Designing a minibinder against an MPN domain-containing protein

The target is an MPN domain-containing protein from Comamonadaceae.

Target sequence: MTTFASPLFVCEDAGVYRVATAEEVRGSAIALLAGDLNEQPVMNSPHKVKDFLRLHIGDLPHEVFSVLFLDPHNRMLAYEQMFRGSLSQTMVYPREVAKRALELNADSVIFTHNHPGGSTKPSQADIRLTNTLRDALNLVGVTVRDHIIVTRGLTCSMAEEGLM

Starting binder: GSSPSEEPIGEISNELFLEIVKIVLNPDNEKFYSEDRLEKFKKILKELDTEDLLFILMVLERAEKRGGSSESFKRFMESLIEIIREILRENQ

All structures and effects on binding described here are computed predictions, not laboratory measurements.

1. Problem: The binder's Arg62, on helix 3, rests against the target's Val140 and hydrogen-bonds to its backbone. Would swapping Arg62 to Trp likely compromise the binder's hold? Solution: Yes, the predicted hold is far weaker. The variant finds no dependable placement on the target, perhaps because a rigid indole cannot fit where a flexible chain does.

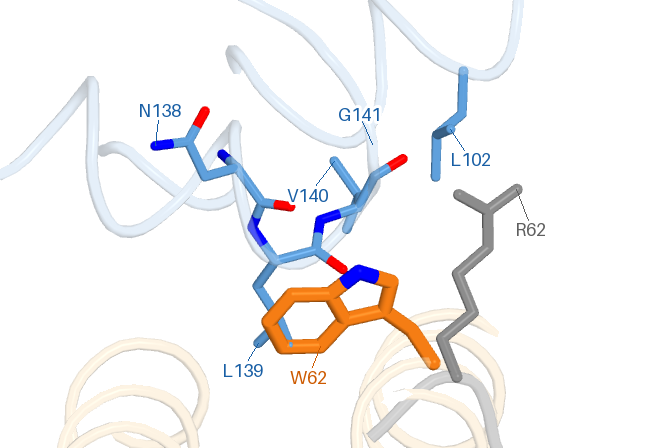
Arg62 to Trp is overlaid on the earlier pose, with the old side chain gray, the new one orange and target residues, including Leu139 and Val140, blue. In every panel, a dashed line is a polar contact in that particular model; a bond that most other predictions lack is treated as absent in the text.

2. Problem: Leu25, on the binder's helix 1, lies against the target's Asp135. Is there any binding benefit from Leu25 to Trp? Solution: None; it is a large predicted liability. The binder's position becomes uncertain, which suggests too little room here for so broad a ring.

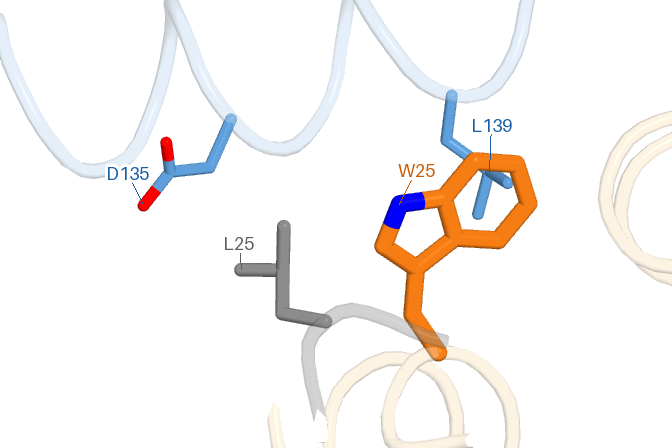
Leu25 to Trp is overlaid on the earlier pose beside the target's Asp135 and Leu139.

3. Problem: Glu11, on the binder's helix 1, only grazes the target's Tyr93. What happens to binding if we go with Glu11 to Asn? Solution: Predicted binding gets weaker. Asn11 brushes the target's Glu96 instead, and such faint contacts do not explain the loss.

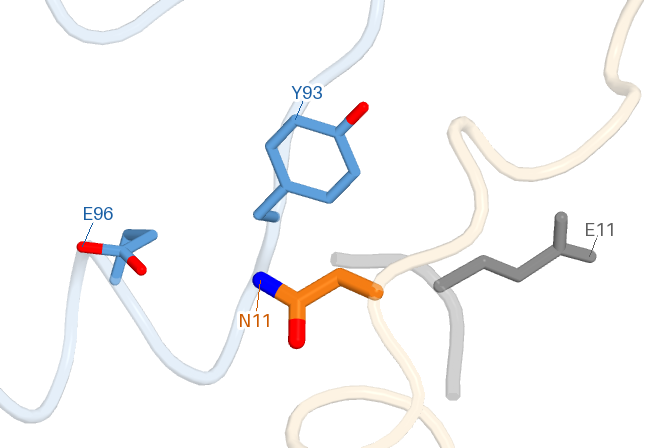
Glu11 to Asn is shown with the target's Tyr93 and Glu96.

4. Problem: On the binder's helix 1, Glu7 has no lasting target contact, Glu11 skims the target's Tyr93, and Ser13 touches and hydrogen-bonds to the target's Arg95. What is the expected effect of Glu7 to Asn, Glu11 to Ser and Ser13 to Gln? Solution: They are expected to diminish binding. No reliable arrangement emerges. The longer Gln may spoil the close fit with Arg95, but the three swaps cannot be judged separately.

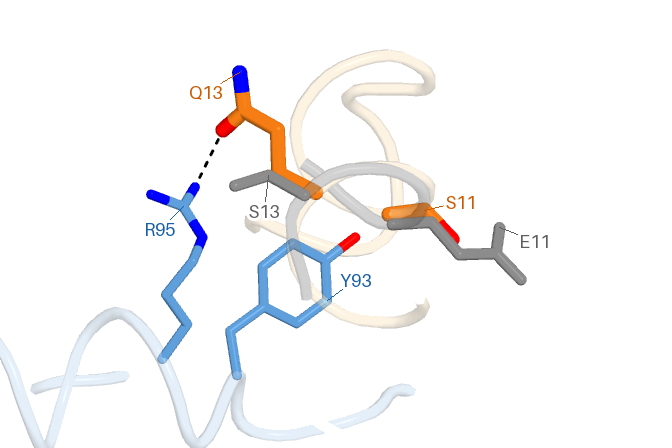
Ser13 to Gln and Glu11 to Ser appear with the target's Tyr93 and Arg95.

5. Problem: The binder's helix 3 hydrogen-bonds to the target backbone, through Arg62 at Val140 and through Arg66 at Asn138 and Leu139, while its Glu11 grazes the target's Tyr93. Would Glu11 to Asn, Arg62 to Gln and Arg66 to Tyr likely compromise the hold? Solution: Yes, severely, according to the prediction. The binder cannot be placed with confidence. Lost backbone bonds may contribute, though Asn11 is already unfavorable alone.

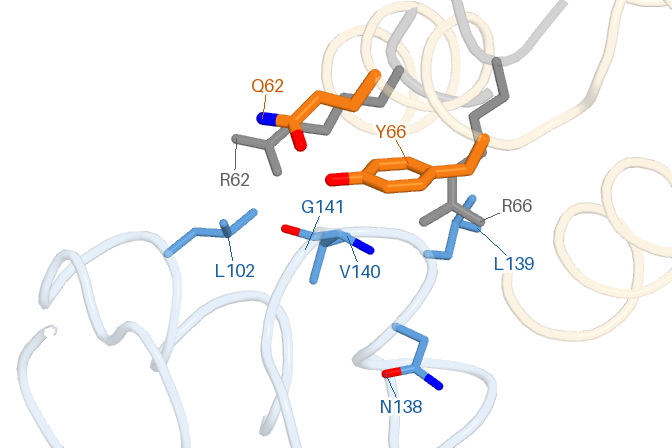
Arg66 to Tyr and Arg62 to Gln are overlaid on the earlier pose near the target's Asn138, Leu139 and Val140.

6. Problem: On the binder's helix 1, Phe17 nestles among the target's Pro94, Arg95, Ala98 and Ala136, and Glu11 just reaches the target's Tyr93. Is there any benefit from Glu11 to Arg with Phe17 to Trp? Solution: None; predicted binding is far worse. The complex has no clear geometry. Trp may overfill the space that Phe occupies, although Arg11 could share the blame.

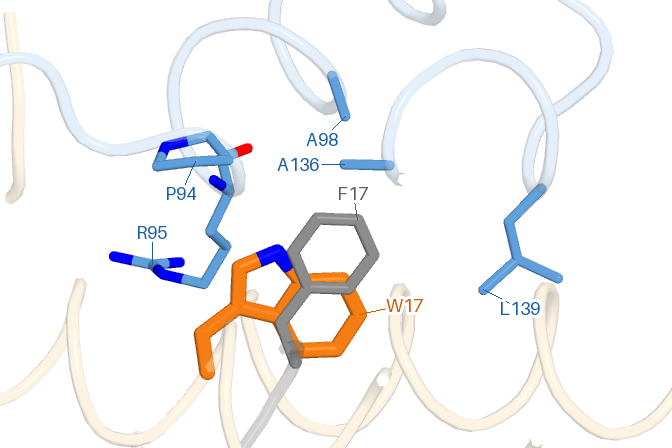
Phe17 to Trp is overlaid on the earlier pose among the target's Pro94, Arg95, Ala98 and Ala136.

7. Problem: Glu51, on the binder's helix 3, lies along the target's Lys99 in a salt bridge, but also sits near the target's like-charged Glu103. What happens if we go with Glu51 to Phe? Solution: Modelled binding weakens. Phe51 still touches Lys99, and the binder's Asp52 picks up a salt bridge to it. Even so, the lysine seems to prefer a polar partner at position 51.

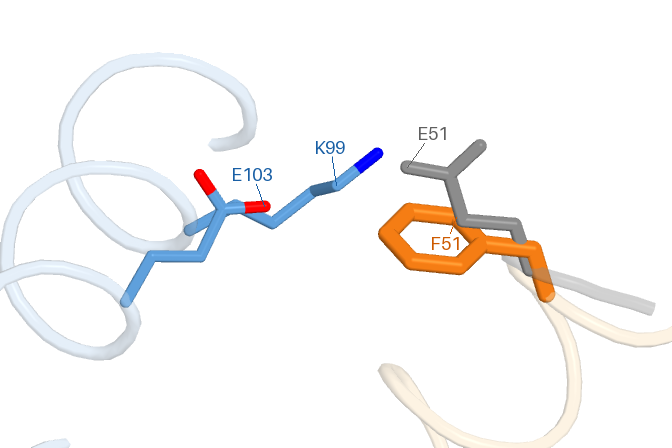
Glu51 to Phe is shown with the target's Lys99 and Glu103.

8. Problem: Starting again from the binder's Glu51, paired with the target's Lys99, what is the expected effect of Glu51 to Ala? Solution: It is expected to diminish binding. Ala51 keeps no consistent target contact. Removing the repulsion from the target's Glu103 apparently does not repay the loss of a polar link to Lys99.

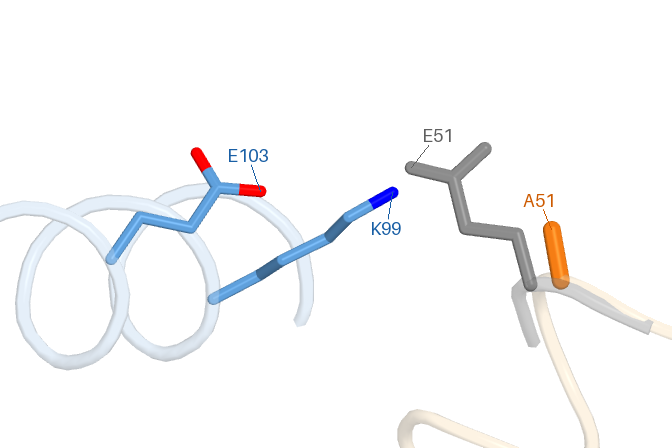
Glu51 to Ala is shown with the target's Lys99 and Glu103.

9. Problem: Ala63, on the binder's helix 3, lightly brushes the target's Leu139. Would Ala63 to Phe likely compromise the hold? Solution: Yes, the computed hold loosens greatly. No trustworthy placement remains. A ring replacing a methyl group may wedge the surfaces apart or disturb the binder's own packing.

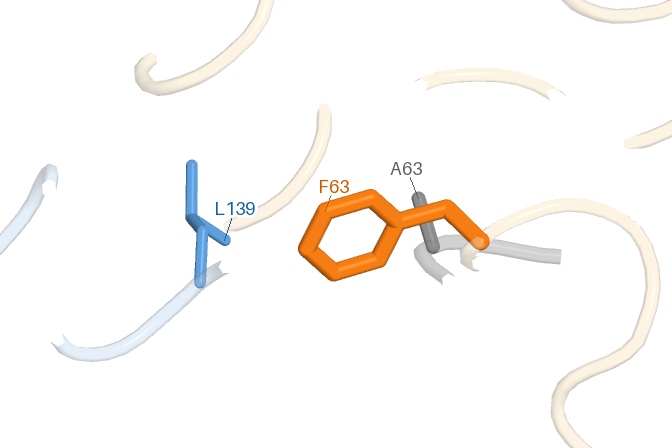
Ala63 to Phe appears beside the target's Leu139.

10. Problem: Gly10, on the binder's helix 1, scarcely meets the target's Tyr93. Is there any binding benefit from Gly10 to Arg? Solution: Yes, a predicted benefit, and this variant replaces the starting binder as the best design so far. Arg10 lies against Tyr93 and forms a salt bridge with the target's Glu96. Arginine probably suits the spot because its long stem can cover the ring while its positive tip meets the acid.

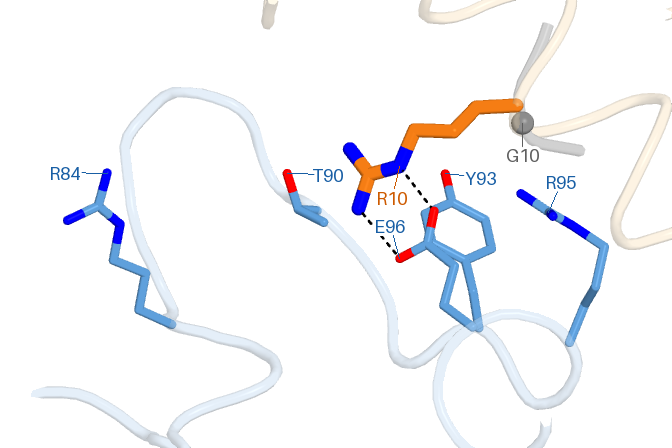
Gly10 to Arg is shown with target residues including Arg84, Tyr93 and Glu96.

11. Problem: With Arg10 carried forward, the binder's Asn14, on helix 1, touches the target's Tyr93 and Arg95 and hydrogen-bonds to the latter's backbone. The binder's Arg66 now leans on the target's Leu139. What happens if we go with Asn14 to Val and Arg66 to Met? Solution: Predicted binding gets much weaker. The binder's placement is unresolved. Val cannot make the side-chain hydrogen bond that Asn does, a plausible cause, though Met66 may also matter.

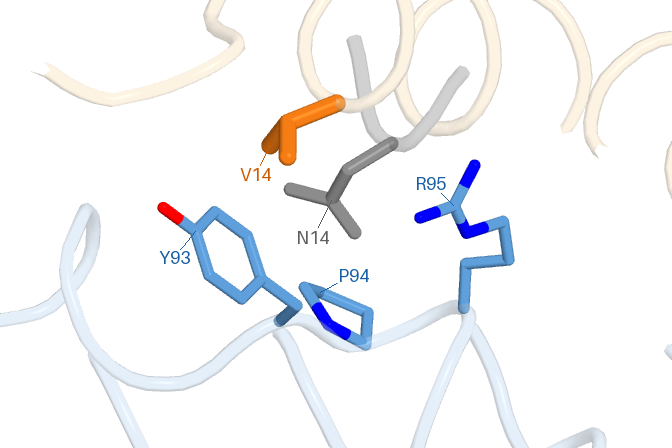
Asn14 to Val appears with the target's Tyr93, Pro94 and Arg95.

12. Problem: On the binder's helix 3, Phe55 presses against the target's Arg95, Ala98 and Lys99, Arg62 bonds to the target's Val140 backbone, and Ala63 grazes the target's Leu139. What is the expected effect of Phe55 to Tyr, Arg62 to Phe and Ala63 to Pro? Solution: They are expected to diminish binding sharply. No convincing complex results. Proline tends to break helices, and either new ring could crowd the interface, so the cause remains open.

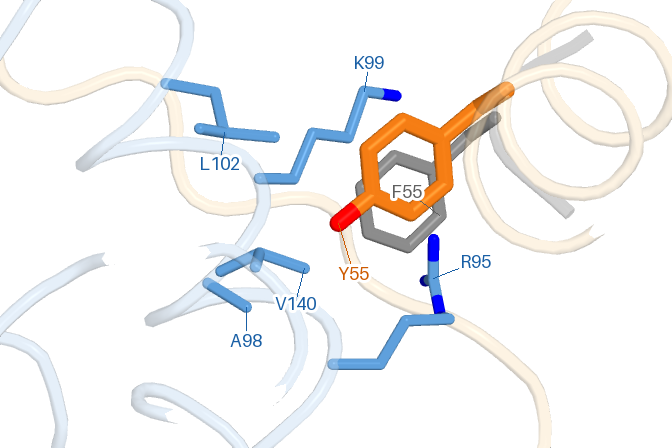
Phe55 to Tyr is overlaid on the earlier pose near the target's Arg95, Ala98, Lys99 and Leu102.

13. Problem: On the binder's helix 3, Ile56 has no stable target contact, and Met58 rests on the target's Leu102. Would Ile56 to Phe and Met58 to Lys likely compromise the hold? Solution: Unlikely; the hold is predicted to tighten, and both swaps join the best design so far. Phe56 reaches the target's Arg95, while Lys58 makes no lasting contact. The binder's Phe55 and Arg62 also settle against the target's Leu102 and Val140, respectively. An aromatic ring beside arginine is often favorable and may explain the gain, but neither swap is tested alone.

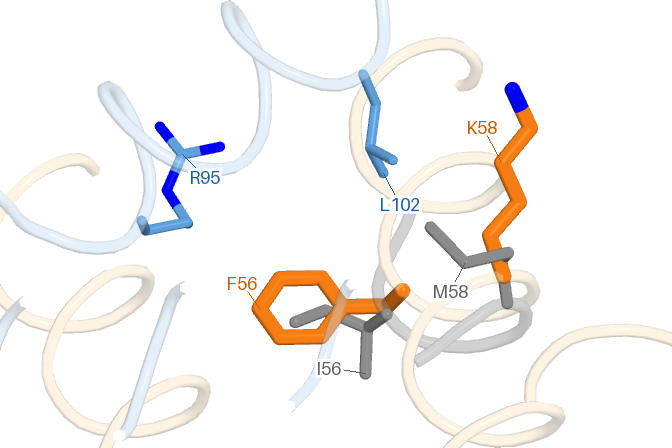
Ile56 to Phe and Met58 to Lys appear with the target's Arg95 and Leu102.

14. Problem: The binder's Phe17 still sits among the target's Pro94, Arg95, Ala98 and Ala136. The binder's Arg66 touches the target's Asn138 and Leu139, bonding to the Asn138 backbone. Is there any benefit from Phe17 to Tyr with Arg66 to Lys? Solution: No real benefit or harm is predicted, so neither is kept. Tyr17 retains the ring's contacts, reaches Leu139 and hydrogen-bonds to the Ala136 backbone, while Lys66 touches only Leu139. A gain and a loss may cancel, or both may matter little.

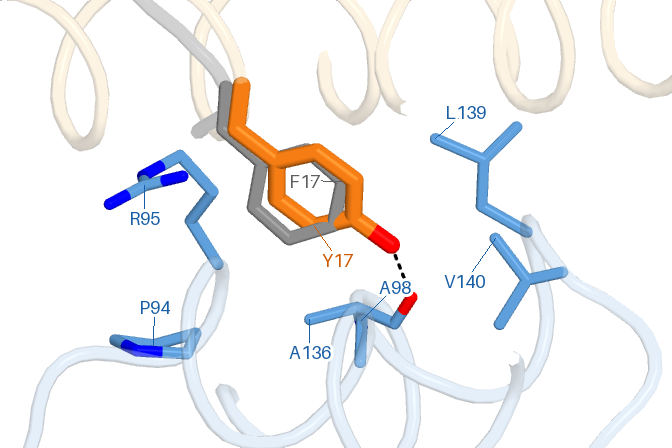
Phe17 to Tyr is shown among target residues including Pro94, Arg95, Ala136 and Leu139.

15. Problem: Ser69 lies in a binder loop, without regular contact with the target. What happens if we go with Ser69 to Leu? Solution: Computed binding gets weaker. Leu69 finds no steady partner either, and the binder's Arg66 loses its hydrogen bond to the target's Asn138 backbone. The swap may act indirectly, by shifting the end of helix 3.

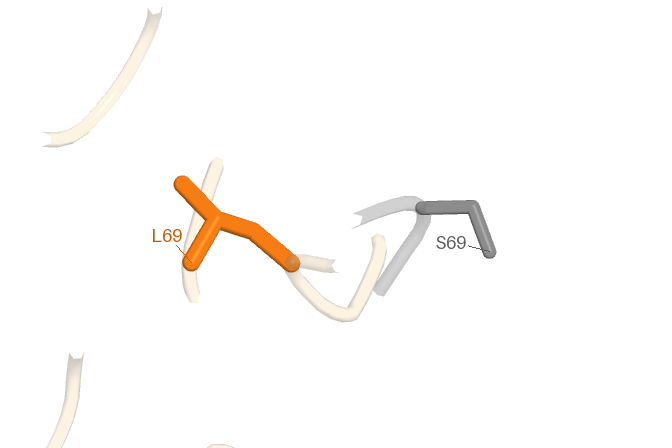
Ser69 to Leu is shown with the old binder overlaid on the new pose and no target residue close enough to draw.

16. Problem: The binder's Lys42, on helix 2, has no persistent target contact. Its Glu51 pairs with the target's Lys99 near Glu103, and its Arg62 touches the target's Val140 and bonds to that backbone. What is the expected effect of Lys42 to Ile, Glu51 to Ser and Arg62 to Met? Solution: They are expected to enhance binding, and all three are kept. Ser51 hydrogen-bonds to Lys99, and Met62 lies against Val140. The binder's Lys58 now meets the target's Leu102, and its Arg10 is no longer near the target's like-charged Arg84. Ser plausibly preserves a polar link without repelling Glu103, while Met offers flexible, nonpolar packing, but no single swap can claim the credit.

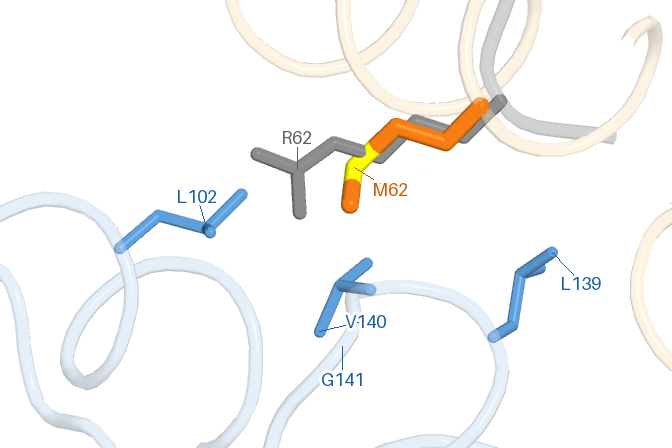
Arg62 to Met appears with the target's Leu102, Leu139, Val140 and Gly141.

This last variant is the best overall, with far better predicted binding than the start. It carries Gly10 to Arg, Lys42 to Ile, Glu51 to Ser, Ile56 to Phe, Met58 to Lys and Arg62 to Met, and its interface is modelled with confidence.

Final binder: GSSPSEEPIREISNELFLEIVKIVLNPDNEKFYSEDRLEKFIKILKELDTSDLLFFLKVLEMAEKRGGSSESFKRFMESLIEIIREILRENQ

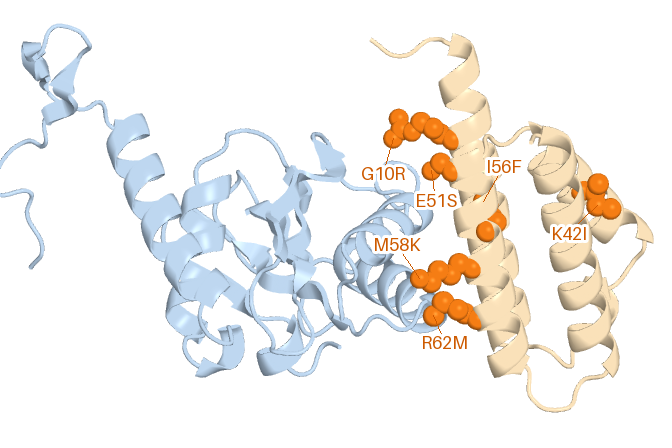
The final complex shows the target in pale blue and the binder in pale orange, with side chains that differ from the start as orange spheres.

Against this target, the predictions favor a nonpolar core spread over two binder helices. Phe17 and Phe55 cover the target's surface around Arg95 and Ala98, with Phe56 also against Arg95. Val21, Val24 and Val59 gather around the target's Leu139, and a flexible chain such as Met62 suits the target's Val140.

Around that core, they favor matched polar partners: Arg10 for the target's Tyr93 and Glu96, Ser13, Asn14 and Asp52 for its Arg95, a polar residue at 51 for its Lys99, and Arg66 for its backbone at Asn138 and Leu139. They disfavor bulky rings at binder positions 25, 62 and 63, nonpolar residues at 51, Asn at 11 and Leu at 69. Val14, Trp17 and Pro63 also look risky, while Tyr17 seems tolerated, though each is seen only alongside other swaps.